# Design review: a helical minibinder for a DUF4352 domain protein

The target is a DUF4352 domain-containing protein from Bacteroidota, and the sequence used here may be just one domain of it. Its site combines strands rich in aromatic side chains with the neighbouring loops.

Target sequence: MKKIFIVLFITYSSITVYAQNTKNKVSKDSVIVDSKVEFFIYDGPYGEKENIKVPAIKFILTVKNKGTNPIPDLGVTNRSEYVNLFINDSLNNPVSMYNGTEAIGTHLIKKNGSDTYTWWVFENEGYGKIFTVKWQYMNLFSKKIKVNVTKKTIE

Starting binder, 63 residues: MTEEQKEKAKEGFRKAVEKLKEIYAETGSKKAEHLIKQLEKNLEKEDFSALFQLYDAYLEFVS

The two are predicted to dock like this:
């Protein structure tokens, strides 16, 4: 019995299973993960002295804490760890989701609190004319929303 | 966006990168370094939705 690899492999496997079982979870009975989509006109800076107006689509994640334990807020640090965006059932986290300055504080949503995060794209440079949107917060998912850009419908 | 609008926007984004590089060289700001990398990456991809949102973050950073 001169091979130690079998014993090390067994212990490594046990550690891996233990690490998976400590993953953070929240109850869908105590946390609401809501998704909204809105059409709007982006109106913002464009060069030094001009604004540009471009049709755009806004994707809004709202997390509400109905439970007693505080949960992570939607600040930039927590978004990178706990928040995902799915377009057509594929992971598609926007680059600006990770931009920002972390506020000093607890970075938590307390009992009966909520937080909101918004991402947007130009209609013509977004996700095509028909697509679905779903957010993930920790172990929970929002409803899947179907967007039709041509008809301006959201279902 | 028209091609003329896209080219004008790109010039604005490139000027933002130049300003951010000056700030980074002077301060070592990690926020400036992050914005530079993201702006340059998305300029190459021509991802204007990302670029305009990064530009808004840039304006807030330098204000």
């Amino acid at each position: 019995m001169k091979k130690i690899f079998i014993v090390l492999f067994i212990t490594y496997s046990s550690i891996t299973v233990y690490a998976q079982n400590t993953k953070n979870k929240v109850s869908k009975d105590s946390v609401i993960v809501d998704s909204k989509v809105e059409f709007f006109i982006y109106d913002g800076p464009y060069g030094e002295k001009e604004n540009i107006k471009v049709p755009a689509i806004k994707f809004i994640l709202t997390v509400k804490n109905k439970g007693t334990n505080p949960i992570p807020d939607l600040g930039v640090t927590n978004r990178s760890e706990y928040v995902n965006l799915f377009i057509n059932d594929s992971l598609n986290n926007p680059v600006s989701m990770y931009n920002g300055t972390e506020a000093i504080g607890t970075h938590l949503i307390k009992k009966n609190g909520s937080d909101t995060y918004t991402w947007w794209v130009f209609e013509n440079e977004g996700y095509g004319k028909i697509f679905t949107v779903k957010w993930q917060y920790m172990n929970l998912f929002s409803k899947k929303i179907k967007v039709n850009v041509t008809k301006k419908t959201i279902e | 966006m028209t091609e003329e609008q896209k080219e004008k926007a790109k010039e604005g984004f490139r000027k933002a990168v130049e300003k951010l590089k000056e700030i980074y060289a002077e301060t070592g700001s990690k926020k400036a370094e992050h914005l530079i990398k993201q702006l340059e990456k998305n300029l190459e991809k021509e991802d204007f939705s990302a670029l305009f949102q990064l530009y808004d973050a840039y304006l807030e950073f330098v204000s």

Every structure and binding outcome here comes from computational prediction, and none has been measured in an assay.

At the start, the binder's helix 3 lies against the target's Trp119 to Phe122, with binder Phe52 among target Tyr42, Ile52 and Phe122. Helix 1 faces the target loop carrying Tyr46, Glu48 and Glu50. Each step makes substitutions in the binder and is compared with the incumbent, the best design up to that point.

## The aromatic patch and its flanks

Step 1 combines p.Lys8Gln, p.Lys31His, p.Phe52Asp and p.Leu59Met. The variant is dropped, as it is predicted to bind far worse. The model cannot place it reliably, so only the old contacts offer clues. Binder Lys8 had a salt bridge to target Glu50, which glutamine cannot form, and binder Phe52 occupied a hydrophobic patch. Burying a carboxylate there is the likeliest problem, although four simultaneous changes leave that unproven.

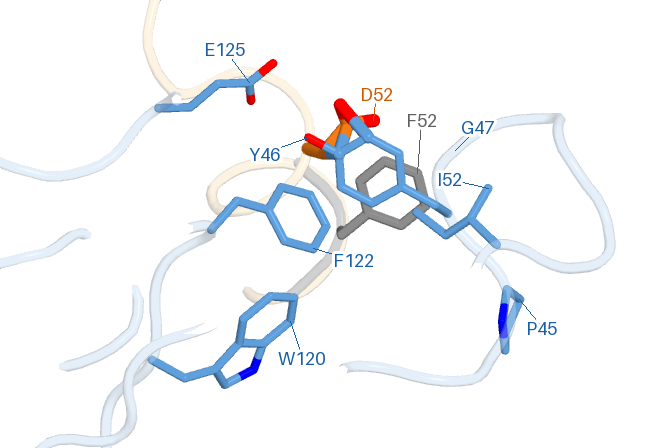
The p.Phe52Asp site with target Pro45, Tyr46, Ile52, Trp120 and Phe122; close-ups show the old side chain in gray, the new in orange and the target in blue. These views use one predicted model apiece and draw its polar contacts as dashes; only those that persist from model to model count as bonds in the text.

In step 2, given p.Lys31Val, p.Gln38Glu, p.Asp47Lys and p.Leu59Lys, predicted binding rises, and all four are carried forward. Binder Lys31 only grazed the target, whereas Val31 rests against target Tyr98 and Glu102, plausibly because a compact nonpolar group suits the tyrosine ring. Binder Glu38 sits more firmly on target Val95, Lys47 remains marginal, and Lys59 gives up leucine's contact with target Pro45. The pose shifts: helix 1 leaves target Tyr46, while binder Ser49 and Gln53 engage target Trp120 more closely. No single substitution can take the credit.

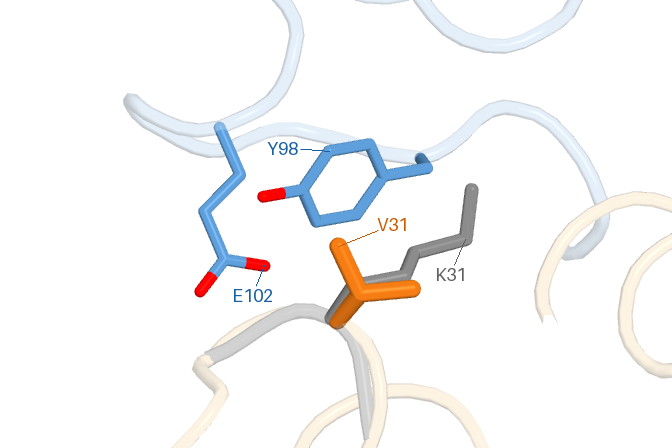
The p.Lys31Val site with target Tyr98 and Glu102, the earlier binder overlaid on the variant's pose.

## Helix 2 and the loop before it

For the p.His34Asp variant of step 3, binding probably persists unchanged, and the incumbent stays. Binder His34 made a hydrogen bond to the backbone of target Val95, while aspartate finds no lasting partner. That bond appears to be worth little in this pose.

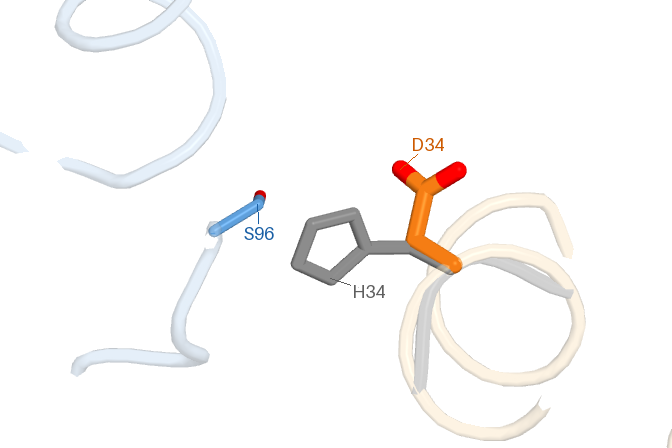
The p.His34Asp site with target Ser96, the earlier binder overlaid on the variant's pose.

For the step 4 binder, carrying p.Ser29Asp, p.Leu35Tyr, p.Ser49Gly and p.Glu60Asp, predicted association is strongly disfavored relative to the incumbent. No dependable binding mode emerges. Binder Ser49 had fitted against target Trp120, Val121 and Phe122, with hydrogen bonds to the Phe122 backbone and to Glu125. Glycine removes its hydroxyl and may loosen the helix. The cause could also lie elsewhere: binder Asp29 brings negative charge toward target Glu102, and shortening binder Glu60 risks its salt bridge with target Arg79.

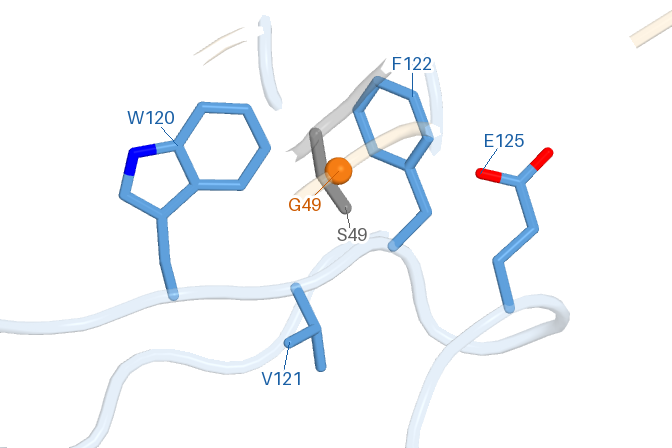
The p.Ser49Gly site with target Trp120, Val121, Phe122 and Glu125.

Step 5 tests p.Ser29Lys alone, and predicted affinity is maintained, with no change of incumbent. Binder Ser29 loses its hydrogen bond to target Glu102, and lysine forms no stable replacement despite its complementary charge. This bond, too, seems dispensable.

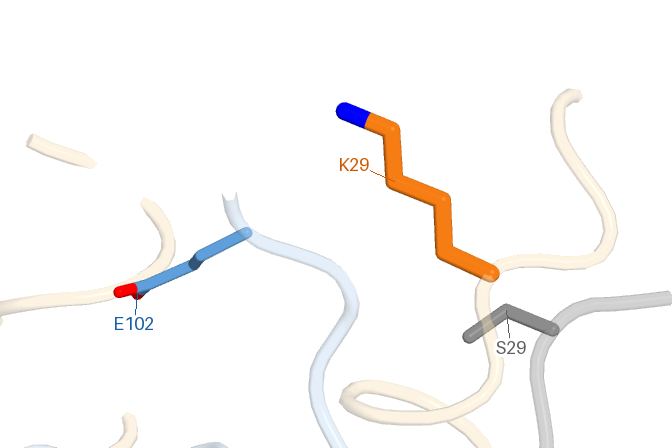
The p.Ser29Lys site with target Glu102.

The p.Ser29Pro variant of step 6 is predicted to bind worse and is set aside. Proline only brushes target Glu102. Since lysine lost the same hydrogen bond without penalty, a more plausible cause is that proline's rigid ring and missing backbone NH disturb the binder's loop.

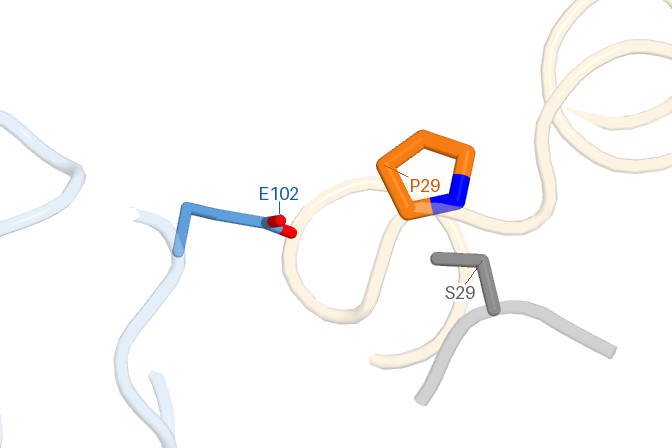
The p.Ser29Pro site with target Glu102.

## Helix 1 and the ends of helix 2

With p.Gly12Met and p.Leu51Gly in step 7, computed binding rises, and the pair joins the incumbent. Binder position 12, previously without a side chain, now reaches target Pro45 and Glu48. Position 51 has no persistent target contact before or after. Binder Lys8 also settles against target Glu50, and binder Phe52 against target Ile52. A flexible methionine filling empty space is an attractive explanation, but an indirect contribution from Gly51 cannot be excluded.

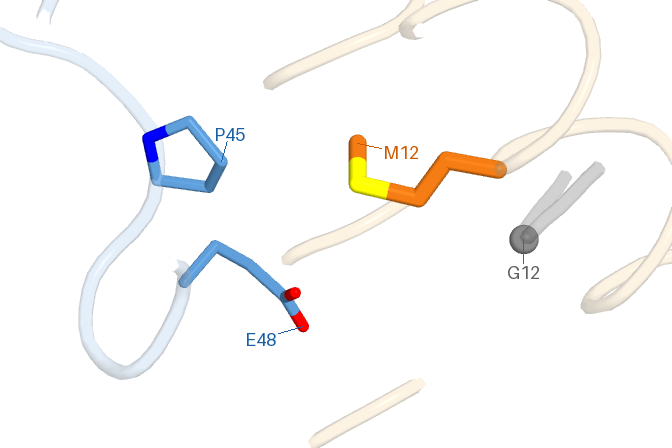
The p.Gly12Met site with target Pro45 and Glu48.

For the p.Met1Ala variant of step 8, binding probably deteriorates. Binder Met1 lay on target Ile52 and Phe122, which alanine is too short to reach. The pose moves, returning helix 1 to target Tyr46 and separating binder Phe48 from target Phe122 and binder Phe52 from target Pro45. The terminal methionine seems to help hold the central aromatic rings in position.

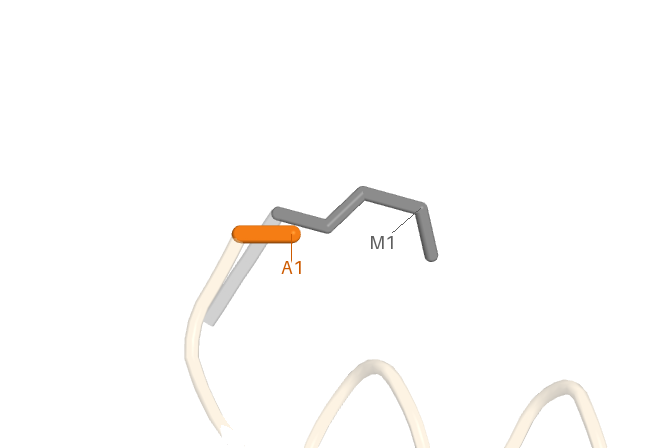
The p.Met1Ala site, the earlier binder overlaid on the variant's pose, with no target residue near enough to draw.

In step 9, the binder carries p.Lys8Glu, p.Glu38Asp, p.Glu46Leu and p.Phe48Ile, and its modelled association is disfavored relative to the incumbent. The charge reversal at binder position 8 removes the salt bridge to target Glu50, and Glu8 lies on target Tyr46 instead. Binder Ile48 still meets target Phe122, while Asp38 and Leu46 are peripheral. In the shifted pose, binder Met12 and Phe52 both leave target Pro45. Repulsion from the acidic target loop may contribute.

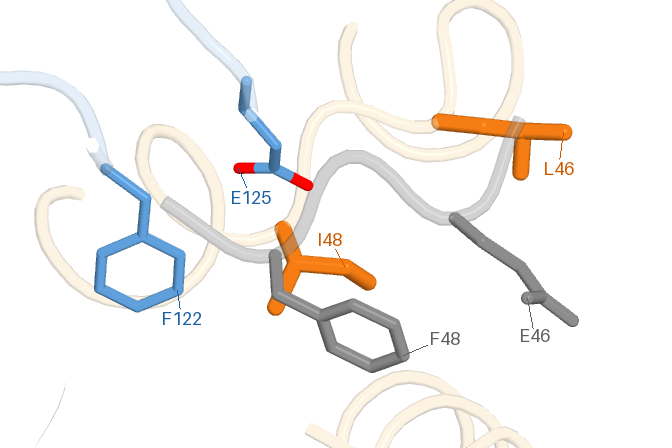
The p.Phe48Ile and p.Glu46Leu sites with target Phe122 and Glu125.

Step 10 isolates p.Glu38Asp: predicted affinity is maintained, and the incumbent keeps glutamate. The shorter side chain rests on target Val95, which glutamate only skimmed in the incumbent, and binder Lys8 loses some contact with target Glu50. Either acid appears acceptable, so this substitution alone is unlikely to explain step 9.

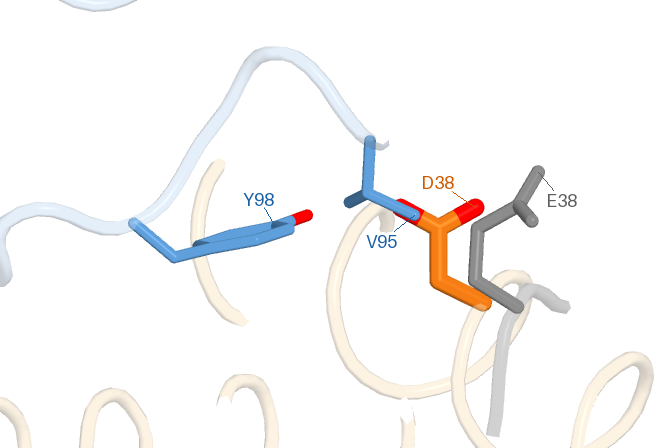
The p.Glu38Asp site with target Val95 and Tyr98.

## Helix 3 and the N-terminus

Step 11 pairs p.Met12Leu with p.Leu54Asn. This variant is expected to bind far worse and is dropped. Its position on the target is uncertain. Binder Leu54 had covered target Val95, a nonpolar surface that offers little to an asparagine amide. Branched Leu12 may also fail to follow methionine's path to target Pro45 and Glu48. The two effects cannot be separated.

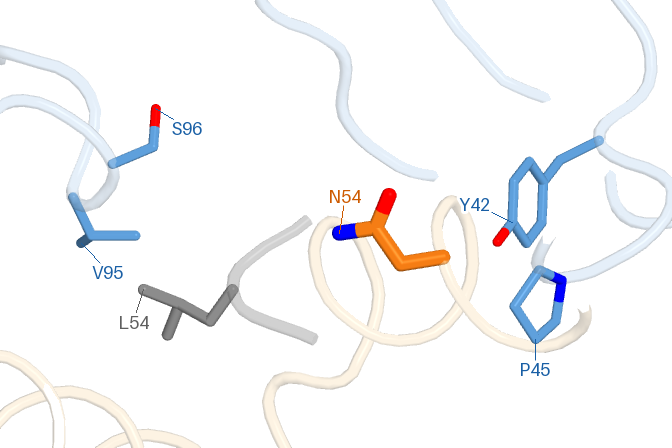
The p.Leu54Asn site with target Tyr42, Pro45, Val95 and Ser96, the variant overlaid on the earlier design's pose.

Given p.Ser29Asp and p.Phe52Glu in step 12, predicted binding drops steeply. Again the model finds no convincing complex. Binder Ser29 had no regular target contact by this stage, whereas Phe52 was surrounded by target Tyr42, Pro45, Ile52, Trp120 and Phe122. Together with step 1, this suggests that the pocket rejects an acid of either length, though neither was tested alone.

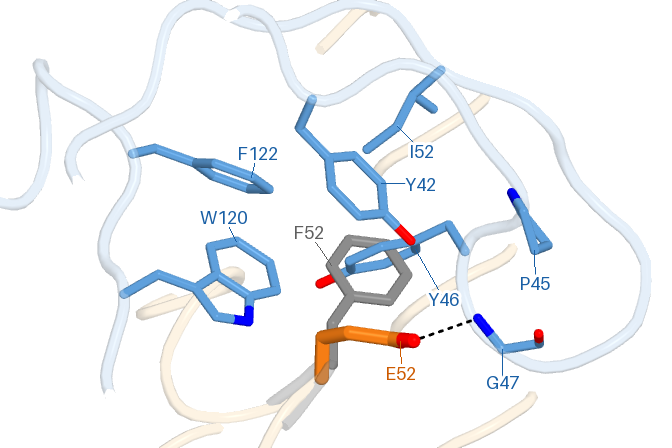
The p.Phe52Glu site with target Tyr42, Pro45, Ile52, Trp120 and Phe122.

For the step 13 variant, with p.Met1Val, p.Val31Ala, p.Lys47Ser and p.Ala50Thr, binding probably deteriorates sharply. Binder Val1 keeps target Phe122 but trades target Ile52 for Val54, and Ala31 scarcely reaches target Tyr98. Binder Thr50 gains contact with target Val95, while position 47 stays marginal. The pose shifts, and binder Met12 and Phe52 lose target Pro45. Shortening hydrophobic side chains at both ends of the interface may be what lets the binder slip.

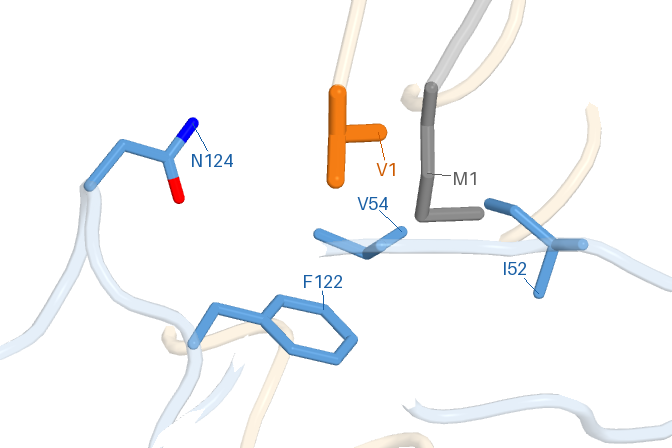
The p.Met1Val site with target Ile52, Val54, Phe122 and Asn124.

With p.Met1Val and p.Phe48Asn in step 14, modelled association is strongly disfavored relative to the incumbent. Binder Val1 makes the same trade as before. Binder Asn48 retains the backbone hydrogen bond to target Glu125 but loses phenylalanine's contact with target Phe122. As the pose moves, binder Ser49 loses hydrogen bonds to both of those residues. The ring at position 48 may therefore brace its neighbour, although Val1 clouds that inference.

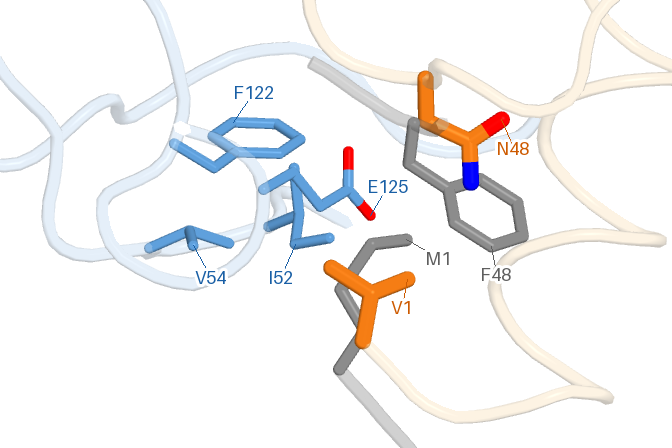
The p.Met1Val and p.Phe48Asn sites with target Ile52, Val54, Phe122 and Glu125.

Step 15 introduces p.Glu46Gln, p.Phe48Trp, p.Ala50Ser and p.Phe52Tyr, and predicted affinity worsens. Binder Trp48 and Tyr52 keep the partners of the phenylalanines they replace, while Gln46 and Ser50 contribute little contact. Binder Lys8 loses its salt bridge to target Glu50, but the local contacts do not explain the decline. Larger, more polar rings bring no evident benefit in this combination.

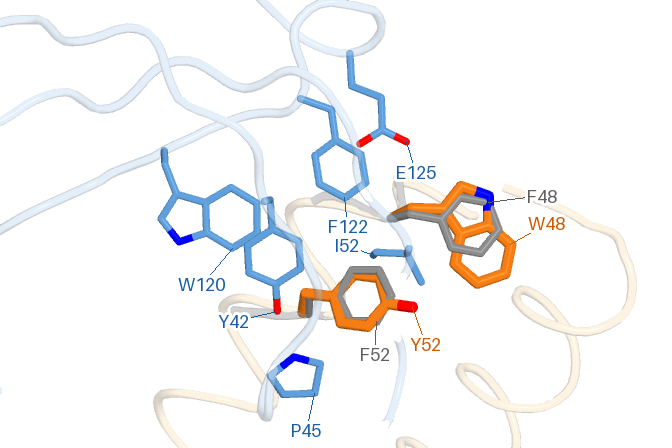
The p.Phe52Tyr and p.Phe48Trp sites with target Tyr42, Pro45, Ile52, Trp120, Phe122 and Glu125.

## Around the target's Val95 and Phe122

The p.Asn42Gln variant of step 16 is predicted to bind far better and becomes the incumbent. Binder Asn42 had no sustained target contact, and glutamine, one methylene longer, only just reaches target Val95. The larger change is at binder His34, which now meets target Ser96 and Asn99 and forms a hydrogen bond to the Ser96 backbone. The benefit looks indirect: glutamine generally suits helices better than asparagine and may help seat helix 2.

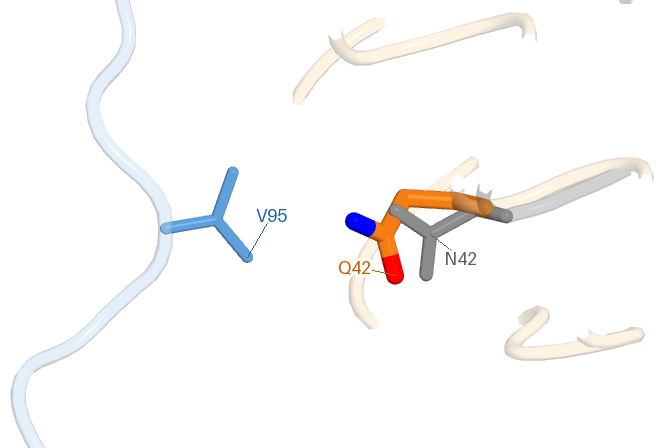
The p.Asn42Gln site with target Val95.

In step 17, given p.Val31Trp, p.Glu38His, p.Phe48Lys and p.Gln53Tyr, expected binding drops heavily. The variant has no well-defined placement. Binder Gln53 had lain along target Trp119 and Trp120, hydrogen bonding to the latter, an arrangement that bulky tyrosine is unlikely to reproduce. Binder Trp31 may crowd target Tyr98, His38 alters the contact with target Val95, and Lys48 puts charge beside target Phe122. Any of these could contribute.

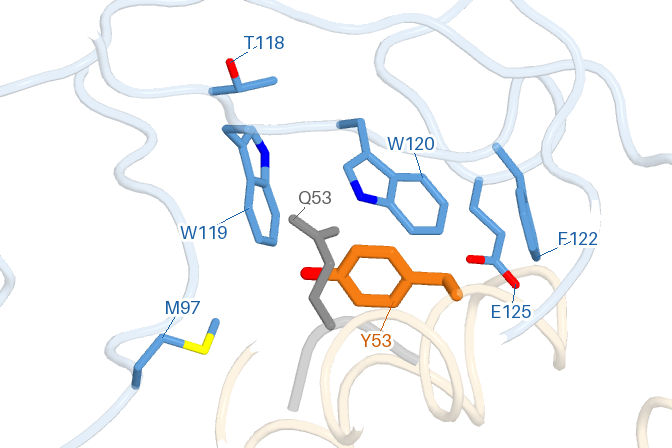
The p.Gln53Tyr site with target Met97, Trp119, Trp120 and Phe122, the variant overlaid on the earlier design's pose.

For the p.Phe48His variant of step 18, binding probably deteriorates severely. Like asparagine, histidine preserves the backbone hydrogen bond to target Glu125 but loses target Phe122. The pose shifts, helix 1 returns to target Tyr46, and binder His34 leaves target Ser96. This isolated substitution suggests that binder position 48 needs hydrophobic bulk, which a smaller polar ring does not supply.

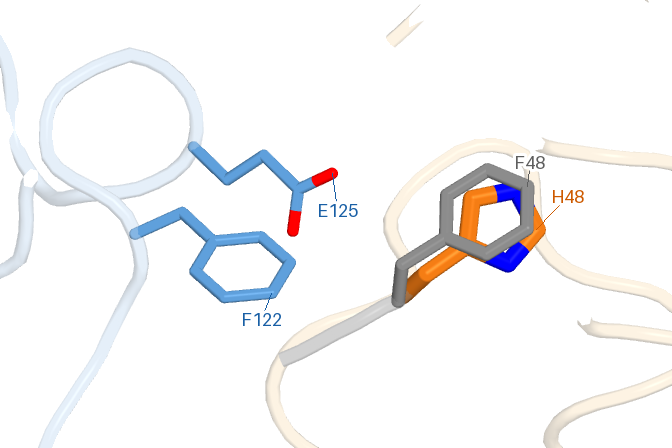
The p.Phe48His site with target Phe122 and Glu125.

For the step 19 binder, carrying p.Gln42Lys and p.Glu46Asp, computed association is strongly disfavored relative to the incumbent. Binder Lys42 makes fuller contact with target Val95 than glutamine did, and Asp46 remains at the fringe of target Glu125. However, binder His34 loses target Ser96 and Asn99, and helix 1 again meets target Tyr46. Lysine also suits helices, so helix preference alone is an incomplete account of position 42, and Asp46 may share responsibility.

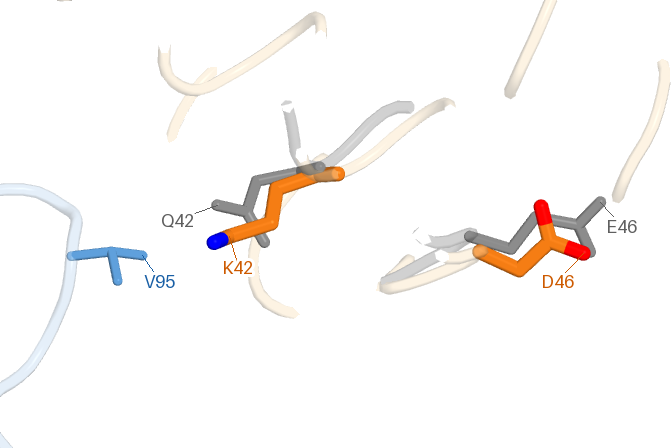
The p.Gln42Lys and p.Glu46Asp sites with target Val95.

## The whole interface

The best design is that of step 16. It carries p.Gly12Met, p.Lys31Val, p.Gln38Glu, p.Asn42Gln, p.Asp47Lys, p.Leu51Gly and p.Leu59Lys. It is predicted to bind far better than the starting binder, and its interface is modelled with confidence.

Final binder: MTEEQKEKAKEMFRKAVEKLKEIYAETGSKVAEHLIKELEKQLEKEKFSAGFQLYDAYKEFVS

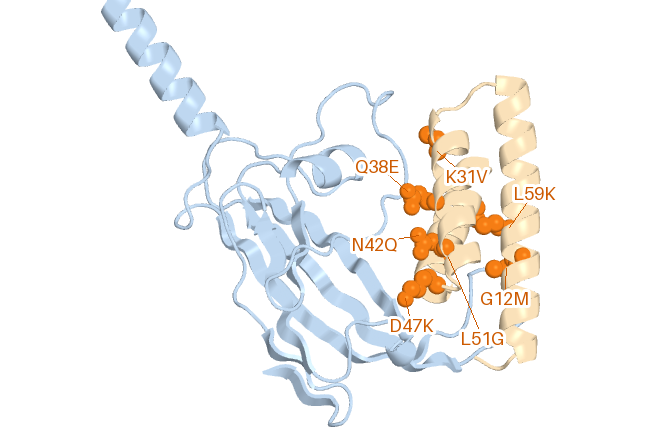
The whole final complex, with the target in pale blue, the binder in pale orange and side chains that differ from the start as orange spheres.

The predictions favor a hydrophobic centre on helix 3: binder Phe52 in the pocket formed by target Tyr42, Pro45, Ile52, Trp120 and Phe122, Phe48 against target Phe122, and Leu54 over target Val95 and Met97. Beside them, small Ser49 and the amide of Gln53 supply hydrogen bonds along the target's strand. Of these binder positions, only 48 was tested alone.

Toward the edges, the models favor long, flexible binder methionines at positions 1 and 12, compact Val31 against target Tyr98, and positive Lys8 opposite target Glu50. They also favor binder Gln42, which accompanies the seating of His34 at target Ser96. Binder position 38 accepts either acid, and position 29 tolerates serine or lysine.

The predictions argue against charged or small polar side chains in the hydrophobic centre, a shortened Met1 and proline at binder position 29. A return of helix 1 to target Tyr46 repeatedly accompanies weaker predicted binding, so an added contact is best judged by whether the rest of the interface stays in place.